# Mutational analysis of a nanobody designed against the protease Prp

The target was the ribosomal processing cysteine protease Prp from a Bacillota bacterium.

Target sequence: MLGYRIHQRLIISATFVEKNGKFISLEVNGHAGSGPYGHDLVCAAVSGILLGGLNNLQDGDQNYKSEVKEGHVYLEALKEVSEHDYIVLETIEKQIESVASSYPKNVRLERKHK

Starting nanobody (VHH), numbered sequentially along the chain: QVQLQESGGGLVQAGGSLKLSCTASGLNFIARAMGWFRQIARKKREFVASIIWLVGSTNYLDSVKGRFIISRDDAKNTLYLQMNSLKPEDTAVYYCAAGKYVAGGFEESNADYWGQGTQVTVSS

Computed backbone of the complex, before any changes:
Amino acid sequence: MLGYRIHQRLIISATFVEKNGKFISLEVNGHAGSGPYGHDLVCAAVSGILLGGLNNLQDGDQNYKSEVKEGHVYLEALKEVSEHDYIVLETIEKQIESVASSYPKNVRLERKHK
Amino acid sequence: QVQLQESGGGLVQAGGSLKLSCTASGLNFIARAMGWFRQIARKKREFVASIIWLVGSTNYLDSVKGRFIISRDDAKNTLYLQMNSLKPEDTAVYYCAAGKYVAGGFEESNADYWGQGTQVTVSS
Repeated sequence: MLGYRIHQRLIISATFVEKNGKFISLEVNGHAGSGPYGHDLVCAAVSGILLGGLNNLQDGDQNYKSEVKEGHVYLEALKEVSEHDYIVLETIEKQIESVASSYPKNVRLERKHK
Repeated sequence: QVQLQESGGGLVQAGGSLKLSCTASGLNFIARAMGWFRQIARKKREFVASIIWLVGSTNYLDSVKGRFIISRDDAKNTLYLQMNSLKPEDTAVYYCAAGKYVAGGFEESNADYWGQGTQVTVSS
């Protein structure tokens, strides 16, 4: 059946959760992980956004809960984030949104308001 | 509070192996580089190896490449240094550190947290 298999598109799924205008969490699945590095420009773009953006967070490590696995990133605020970190996290969201706008078949961005 | 605790140091004959561990608590790993530094007696503390947690990329001091392997266990929040083909020149106090990564990897000046150190002694 290999000759008839439809190519599965790699879908990067990013979910940002806010409550009352305050950051709660972000989750990204399908970004660069155990797969061939640099094989997919979209995966490289999302990974670069996360790498650079998350490195710029300034709130203490105890202000966040995070999980990193192959192709999975999760970050949750345990306290209200600072103005600096909110801007950083918002920038991450807007940069992923830009990628999703350009590559809607490869990146899906979801915002949830609670 | 962030705490780093090294273990696994000891005395070993030249040519032997040791595996160092660094257990971390309170650290937001997604935003960090971690690494190993060593203090050879009467010398400056020097970089040994690092890993950027998010992507798993590694860097090594040239003199330990091919002999030392840095790795991580995400489930245990533990950083490792497998040290093979040990030489007397590797004798030092080894420190685990965590901080922000820079373009060249992980530098001592960007280390925000340090362990207490573990002694490695390589006899001839």

All structures and changes in binding were computational predictions, and none was measured in the laboratory.

## Design 1: K100Q

Lys100, in CDR3 of the binder, hydrogen-bonded to the backbone of target Asn55 and Leu57 and was replaced by glutamine. K100Q was predicted to weaken binding greatly, so the starting nanobody remained the template, meaning the best design so far. The variant could not be placed reliably on the target. Glutamine is shorter than lysine and uncharged, and it probably served those backbone carbonyls less well.

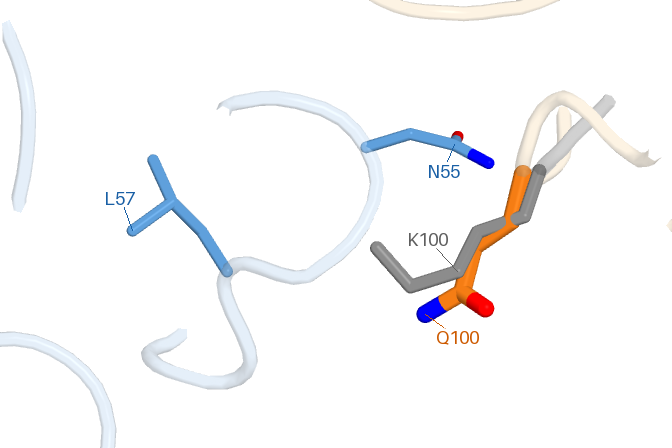
K100Q laid onto the template's pose, with the old side chain in gray, the new one in orange, and target Asn55 and Leu57 in blue. Here and below, any dashes link polar atoms that lie close in one sampled model; the text follows the consensus of the predictions, so the two can differ.

## Design 2: L27Y

Binder Leu27, a CDR1 residue that only grazed target Asp61, was changed to tyrosine. Predicted affinity after L27Y was reduced, and the mutation was dropped. Tyr27 also did no more than graze Asp61. Binder Ala31 gained contact with target Asn55, but Asp61 lost its packing against binder Val2 and its hydrogen bond to the backbone of binder Asn28. The ring may have disturbed the surrounding loop.

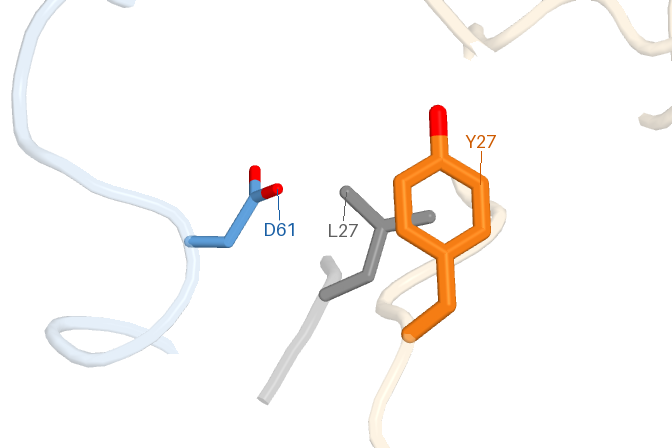
L27Y beside target Asp61.

## Design 3: L27R

The same leucine, at the fringe of target Asp61, was replaced by arginine. For L27R, the computed verdict on binding was strongly unfavorable, and Leu27 was kept. No dependable binding mode emerged, despite the nearby negative charge. Together with the tyrosine result, this suggested that leucine helped to shape CDR1.

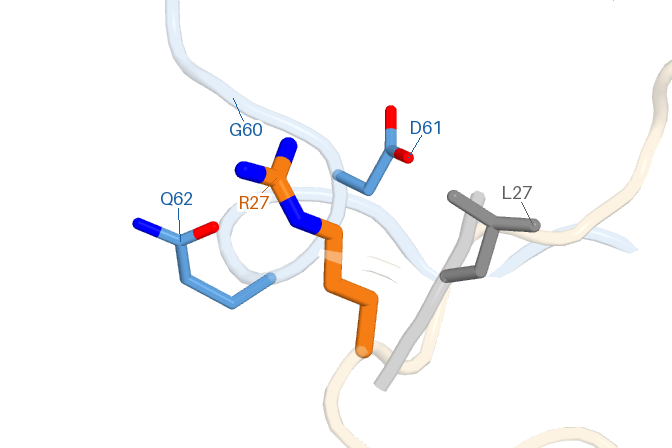
L27R with target Gly60, Asp61 and Gln62.

## Design 4: R32P

Arg32 in the binder's CDR1, which formed a salt bridge with target Asp61, was mutated to proline. The R32P variant's modelled affinity appeared far lower than the template's, and it was discarded. Its position on the target was uncertain. Proline removes the positive charge and also restricts the backbone, and either could have been responsible.

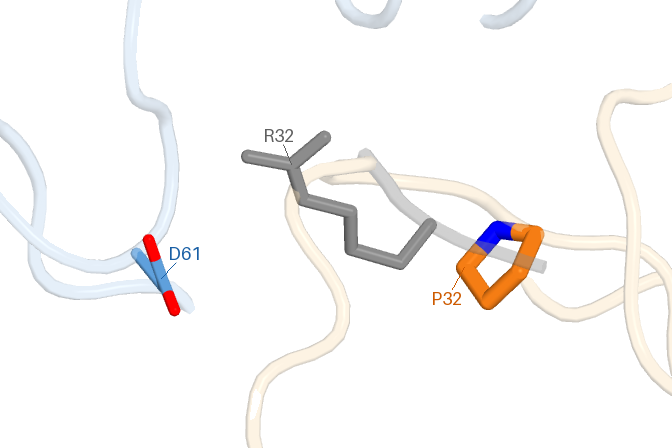
R32P near target Asp61.

## Design 5: I30K/Y101M

This design combined I30K in CDR1 with Y101M in CDR3. Binder Ile30 lay against target Leu54, Ser66, Val68 and Val73, while binder Tyr101 both packed against and hydrogen-bonded with target Leu51 and Asn55. I30K/Y101M was predicted to weaken binding sharply and was not retained. No convincing complex was obtained. A lysine would plausibly be costly on so nonpolar a patch, but this design could not separate the two mutations.

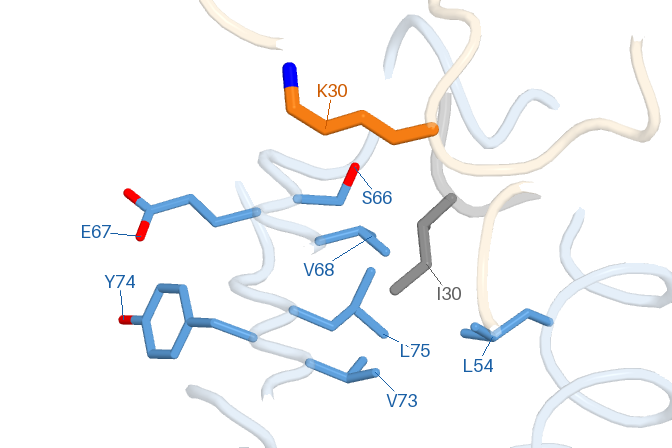
I30K among target Leu54, Ser66, Glu67, Val68, Val73, Tyr74 and Leu75.

## Design 6: F29Y

Binder Phe29 in CDR1, which made only marginal contact with target Ser66, was changed to tyrosine. Predicted affinity after F29Y was improved, and this design became the template.

Tyr29 hydrogen-bonded to the backbone of target Leu54 and nestled among target Leu54, Leu57, Gly60, Asp61, Tyr64 and Leu75, while its own backbone bonded to Asp61. Binder Ile30 exchanged its contact with target Leu54 for a backbone hydrogen bond to Ser66. Binder Asn28 gave up its packing against target Asp61 and its side-chain bond to Ser66. The added hydroxyl probably anchored the ring in a largely nonpolar pocket that offered a backbone group as a polar partner.

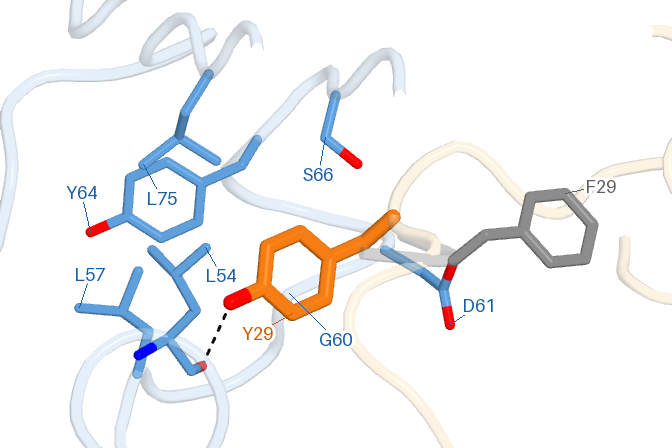
F29Y with target Leu54, Leu57, Gly60, Asp61, Tyr64, Ser66 and Leu75.

## Design 7: R32Q

On the F29Y template, binder Arg32 still paired with target Asp61 and was replaced by glutamine. The predicted verdict on R32Q was strongly unfavorable, so arginine stayed. The variant found no well-defined orientation on the target. Because glutamine lacks proline's backbone restriction, the loss of arginine's charge or reach became the likelier explanation for both results.

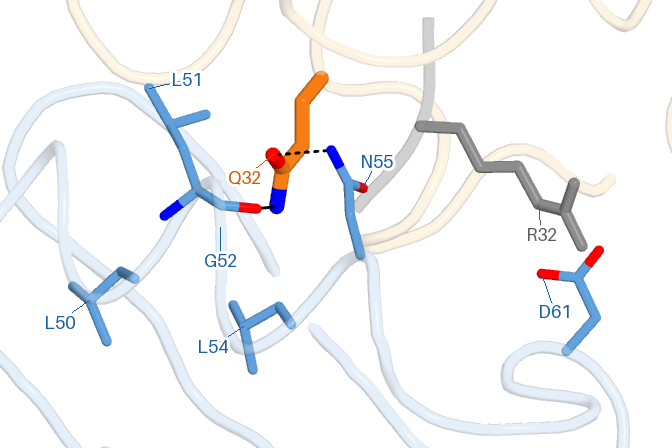
R32Q with target Leu50, Leu51, Gly52, Leu54, Asn55 and Asp61.

## Design 8: Y29I

Binder Tyr29, seated in the pocket around target Leu54, Leu57 and Asp61, was mutated to isoleucine. The Y29I variant's computed affinity seemed lower than the template's, and tyrosine was retained. Ile29 made no persistent contact, and binder Asn28 and Ile30 reverted to their starting interactions. Hydrophobicity alone was apparently insufficient, since neither isoleucine nor phenylalanine engaged the pocket as tyrosine did.

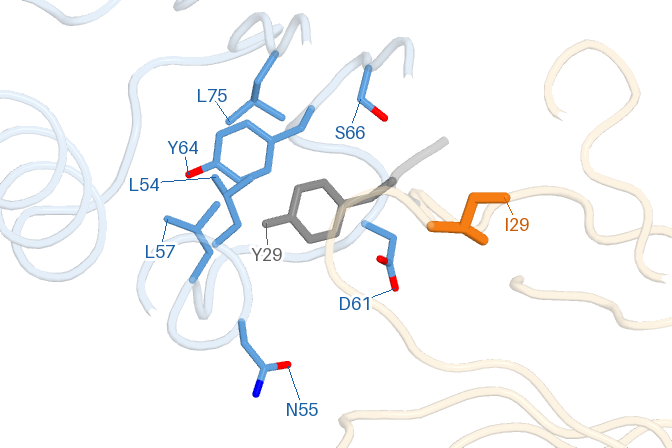
Y29I with target Leu54, Asn55, Leu57, Asp61, Tyr64, Ser66 and Leu75.

## Design 9: Y101T

Binder Tyr101 in CDR3 was changed to threonine. Its ring had rested on target Leu51 and Asn55, its hydroxyl had bonded to the backbone of Leu51 and Gly52, and its own backbone had bonded to Asn55. Y101T was predicted to weaken binding and was set aside. Thr101 kept the backbone bond and added a side-chain bond to target Asn55, but lost the other interactions. It was presumably too short to cover the surface beneath the ring.

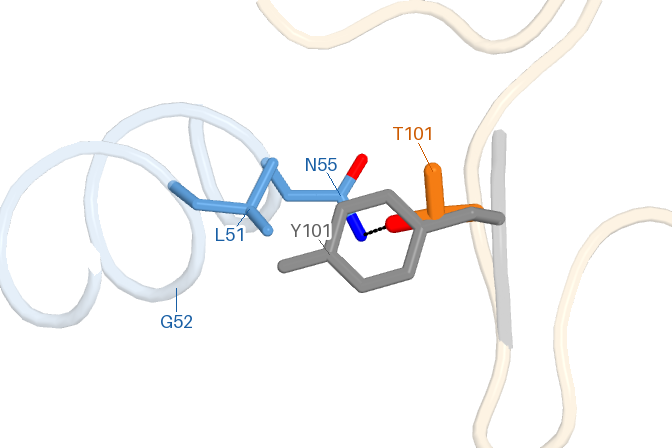
Y101T beside target Leu51, Gly52 and Asn55.

## Design 10: N28F/Y101F

Phenylalanine was introduced at binder positions 28 and 101. In CDR1, Asn28 had bonded through its backbone to target Asp61 and Ser66, and in CDR3, Tyr101 had engaged target Leu51, Gly52 and Asn55. Modelled affinity after N28F/Y101F was greatly reduced, and the template was unchanged. The complex could not be modelled with confidence. Added bulk at position 28, the missing hydroxyl at position 101, or both may have contributed.

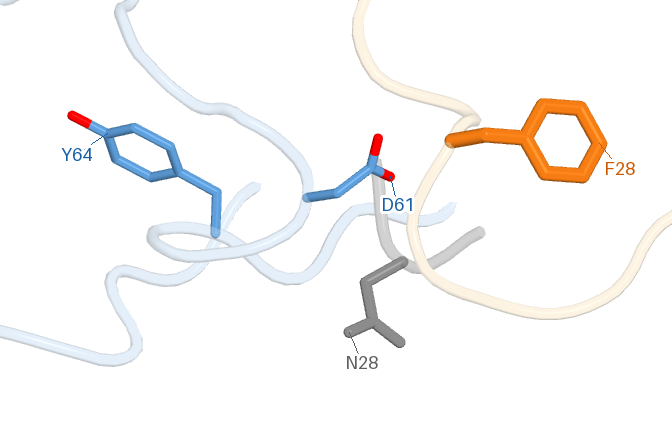
N28F laid onto the template's pose, near target Asp61 and Tyr64.

## Design 11: A31N

Binder Ala31 in CDR1, which touched target Leu54, was replaced by asparagine. For A31N, the computed verdict was probably unfavorable, and alanine was kept. Asn31 bonded to the backbone of target Leu54 and contacted Asn55, while binder Asn28 gained contacts with target Gly60 and Asp61. However, binder Tyr29 lost its own bond to target Leu54 and its packing against Leu57 and Gly60. The new amide may have competed with the tyrosine for the same backbone group.

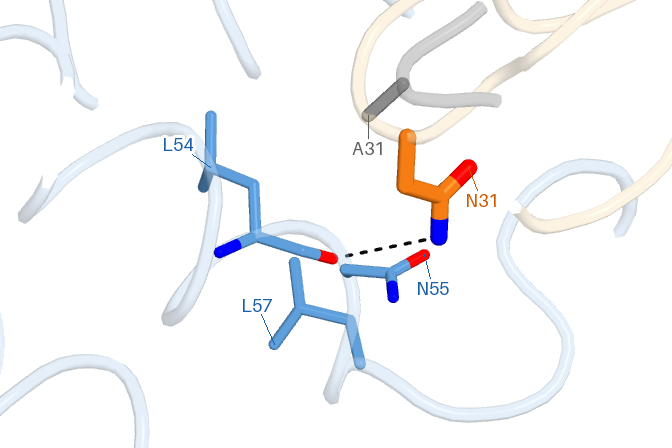
A31N with target Leu54, Asn55 and Leu57.

## Design 12: N28W

Binder Asn28, whose backbone bonded to target Asp61 and Ser66, was mutated to tryptophan. The N28W variant's predicted affinity appeared far below the template's, and it was not pursued. Trp28 lay against target Leu57, Gly60, Asp61, Ser66 and Leu75 and hydrogen-bonded to Ser66. Meanwhile, binder Tyr29 lost its bond to target Leu54 and its contact with Leu57 and Gly60. The indole seemed to take over part of the tyrosine's pocket without making up for what it displaced.

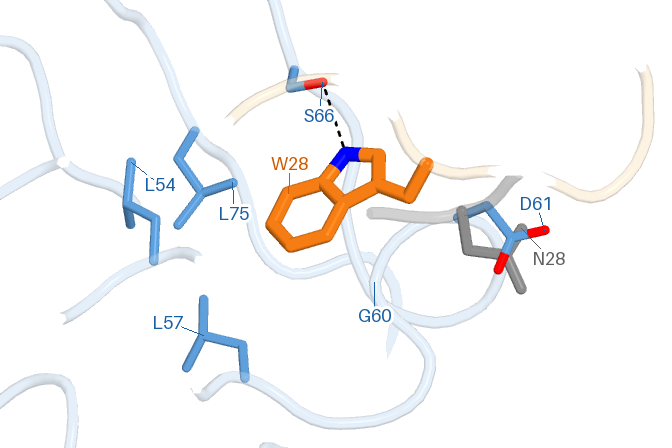
N28W, with the template laid onto the new pose, among target Leu54, Leu57, Gly60, Asp61, Ser66 and Leu75.

## Design 13: Y101R

Arginine replaced binder Tyr101, the CDR3 partner of target Leu51, Gly52 and Asn55. Y101R was predicted to weaken binding severely and was rejected. No reliable placement was found. A flexible, charged side chain was probably a poor match for this uncharged surface.

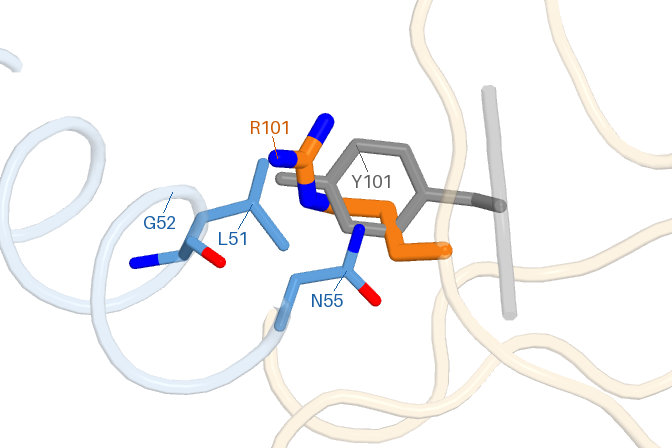
Y101R laid onto the template's pose, beside target Leu51, Gly52 and Asn55.

## Design 14: G105P/E108P

Binder Gly105 and Glu108, CDR3 residues with no lasting target contact, were both changed to proline. Computed affinity after G105P/E108P was reduced, and neither mutation was kept. The prolines did not engage the target, but binder Tyr29 lost contact with target Tyr64, and binder Tyr101 lost its bond to the backbone of target Leu51. An altered loop shape was possible, although the contacts did not establish a cause.

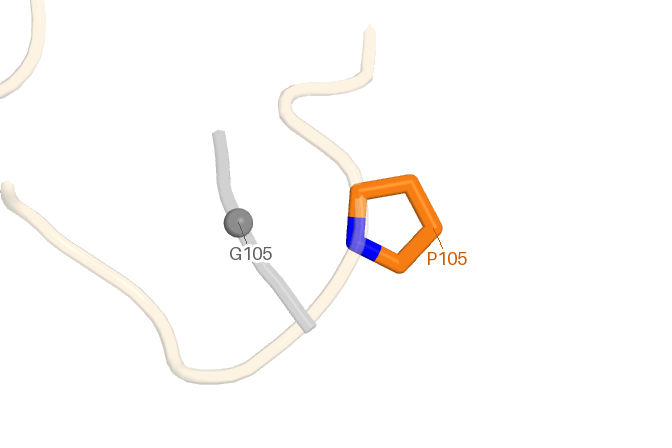
G105P, with no target residue close enough to be drawn.

## Design 15: R32I

Binder Arg32, the salt-bridge partner of target Asp61, was mutated to isoleucine. The modelled verdict on R32I was strongly unfavorable, and the template stood. Ile32 held no stable contact, and the nanobody shifted on the target. Binder Ile30 and Lys100 gained packing against target Gly60 and Asn55, respectively, but binder Tyr29 lost its bond to target Leu54 and its contact with Leu57 and Gly60. Taken with the proline and glutamine results, this suggested that arginine helped to position CDR1.

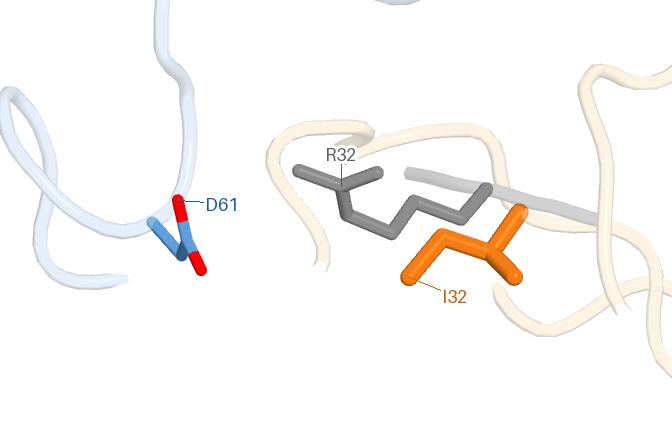
R32I near target Asp61.

## Design 16: Y101M

Binder Tyr101, which covered target Leu51 and Asn55, was changed to methionine, this time alone. The Y101M variant's predicted affinity seemed lower than the template's, so tyrosine remained. Met101 preserved only the backbone bond to target Asn55, implying that a flexible nonpolar chain could not replace the phenol ring. The larger predicted loss with I30K/Y101M hinted at an added cost from Lys30, although the templates differed.

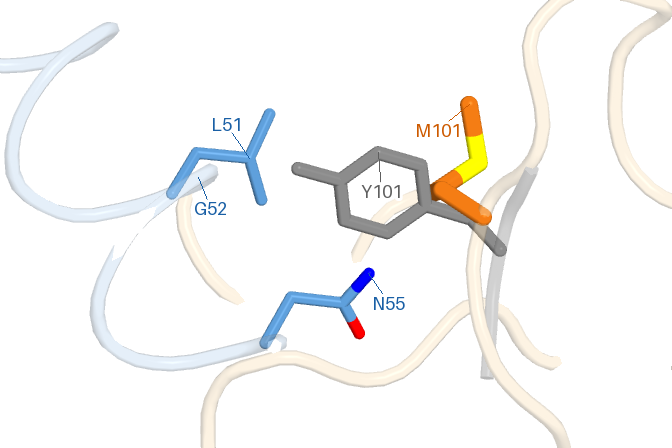
Y101M with target Leu51, Gly52 and Asn55.

## Design 17: E108P/D112T

Binder Glu108 and Asp112 in CDR3, neither in regular contact with the target, became proline and threonine. E108P/D112T was predicted to weaken binding and was not adopted. Neither new residue engaged the target. Binder Ile30, Ala31 and Trp53 gained contact with target Leu54, Leu51 and Val68, respectively. Conversely, binder Tyr29 lost contact with target Leu57, and binder Ile30 and Tyr101 lost hydrogen bonds to target Ser66 and Leu51. The effect was presumably indirect and could not be assigned to either mutation.

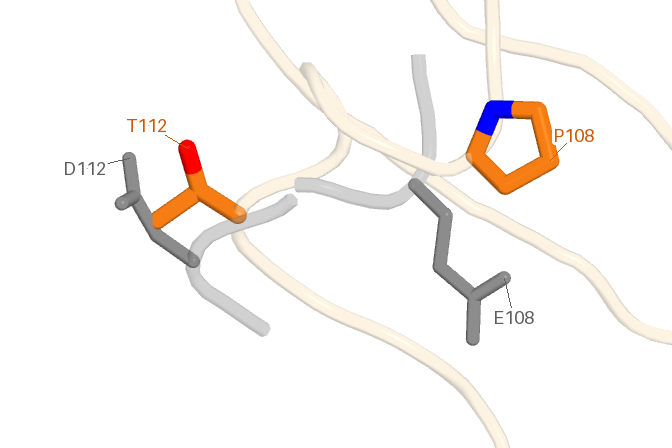
E108P/D112T, with no target residue near enough to be shown.

## Design 18: V55P

Binder Val55 in CDR2, which lightly brushed target Ser47 and Leu51, was replaced by proline. Expected affinity after V55P was reduced, and valine was retained. Pro55 reached target Gly33, but the adjacent binder Leu54 came away from target Leu50, Leu51 and Val73. Proline probably reshaped CDR2 at the expense of that hydrophobic packing.

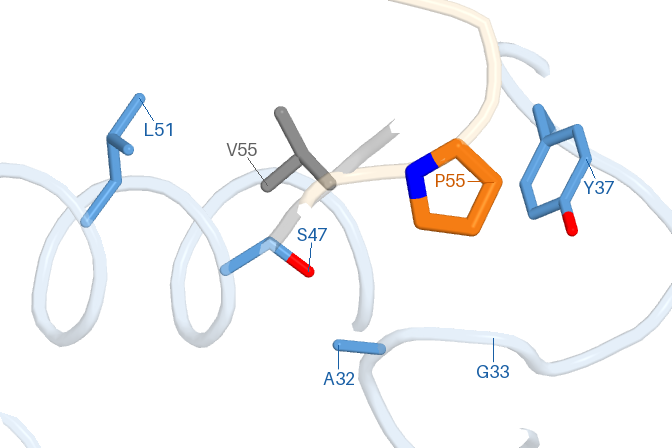
V55P with target Ala32, Gly33, Tyr37, Ser47 and Leu51.

## Design 19: A33T/D112T

Threonine replaced binder Ala33 in CDR1 and Asp112 in CDR3, neither of which consistently touched the target. For A33T/D112T, the predicted verdict was strongly favorable, and both mutations were carried forward.

Neither threonine formed a lasting contact. Binder Ile30 and Ala31 gained packing against target Leu54 and Asn55, respectively, and Asp74 in the binder's framework bonded to the backbone of target Val68. Binder Tyr29 lost contact with target Tyr64, and binder Tyr101 lost its bond to target Leu51. The pair may have adjusted how the loops were presented, but the contacts did not fully explain so large a change. Neither mutation was tested alone.

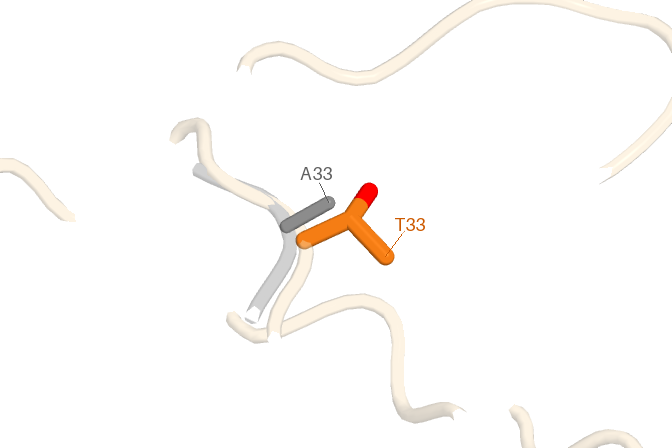
A33T, with no target residue close enough to be drawn.

## Final design and the preferences of the target

The best design overall was F29Y/A33T/D112T, which had a confidently modelled interface and was predicted to bind far better than the starting nanobody.

Final sequence: QVQLQESGGGLVQAGGSLKLSCTASGLNYIARTMGWFRQIARKKREFVASIIWLVGSTNYLDSVKGRFIISRDDAKNTLYLQMNSLKPEDTAVYYCAAGKYVAGGFEESNATYWGQGTQVTVSS

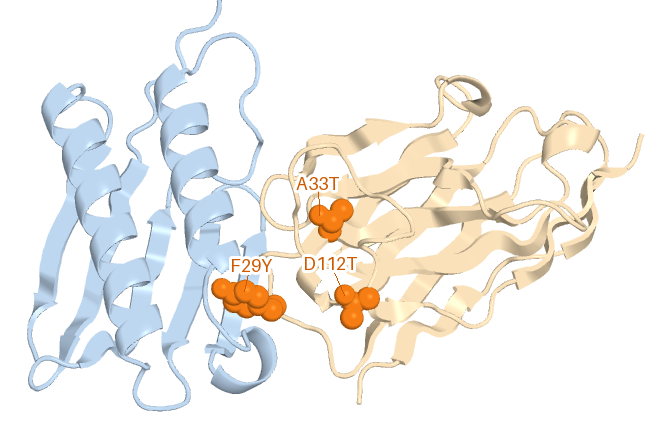
The final complex, with the target in pale blue, the binder in pale orange, and side chains that differ from the start as orange spheres.

The predictions favored a binder that covered the nonpolar surface of the target's helix and neighboring strands while hydrogen-bonding to exposed backbone. In CDR1, they favored tyrosine at position 29, with its ring against target Leu57, Gly60 and Asp61 and its hydroxyl on the backbone of target Leu54. Beside it, hydrophobic Ile30 covered target Leu54 and Ser66 to Val68, and the compact binder residues Asn28 and Ala31 appeared to leave the tyrosine room. In CDR2, aliphatic Ile52 and Leu54 met the patch around target Leu51. In CDR3, the long, charged Lys100 reached the backbone of target Asn55, and aromatic Tyr101 rested on target Leu51. Framework Asp74 added a bond to target Val68.

Residues without firm contacts also mattered. The predictions favored binder Leu27, the Thr33/Thr112 pair and Arg32, although the arginine's salt bridge was not among the final contacts. They disfavored bulk at position 28, probably asparagine at 31, every tested replacement of Arg32, Lys100 or Tyr101, and every design that put proline into a loop. New contacts did not pay off when they came at the cost of Tyr29's hydrogen bond to the target backbone.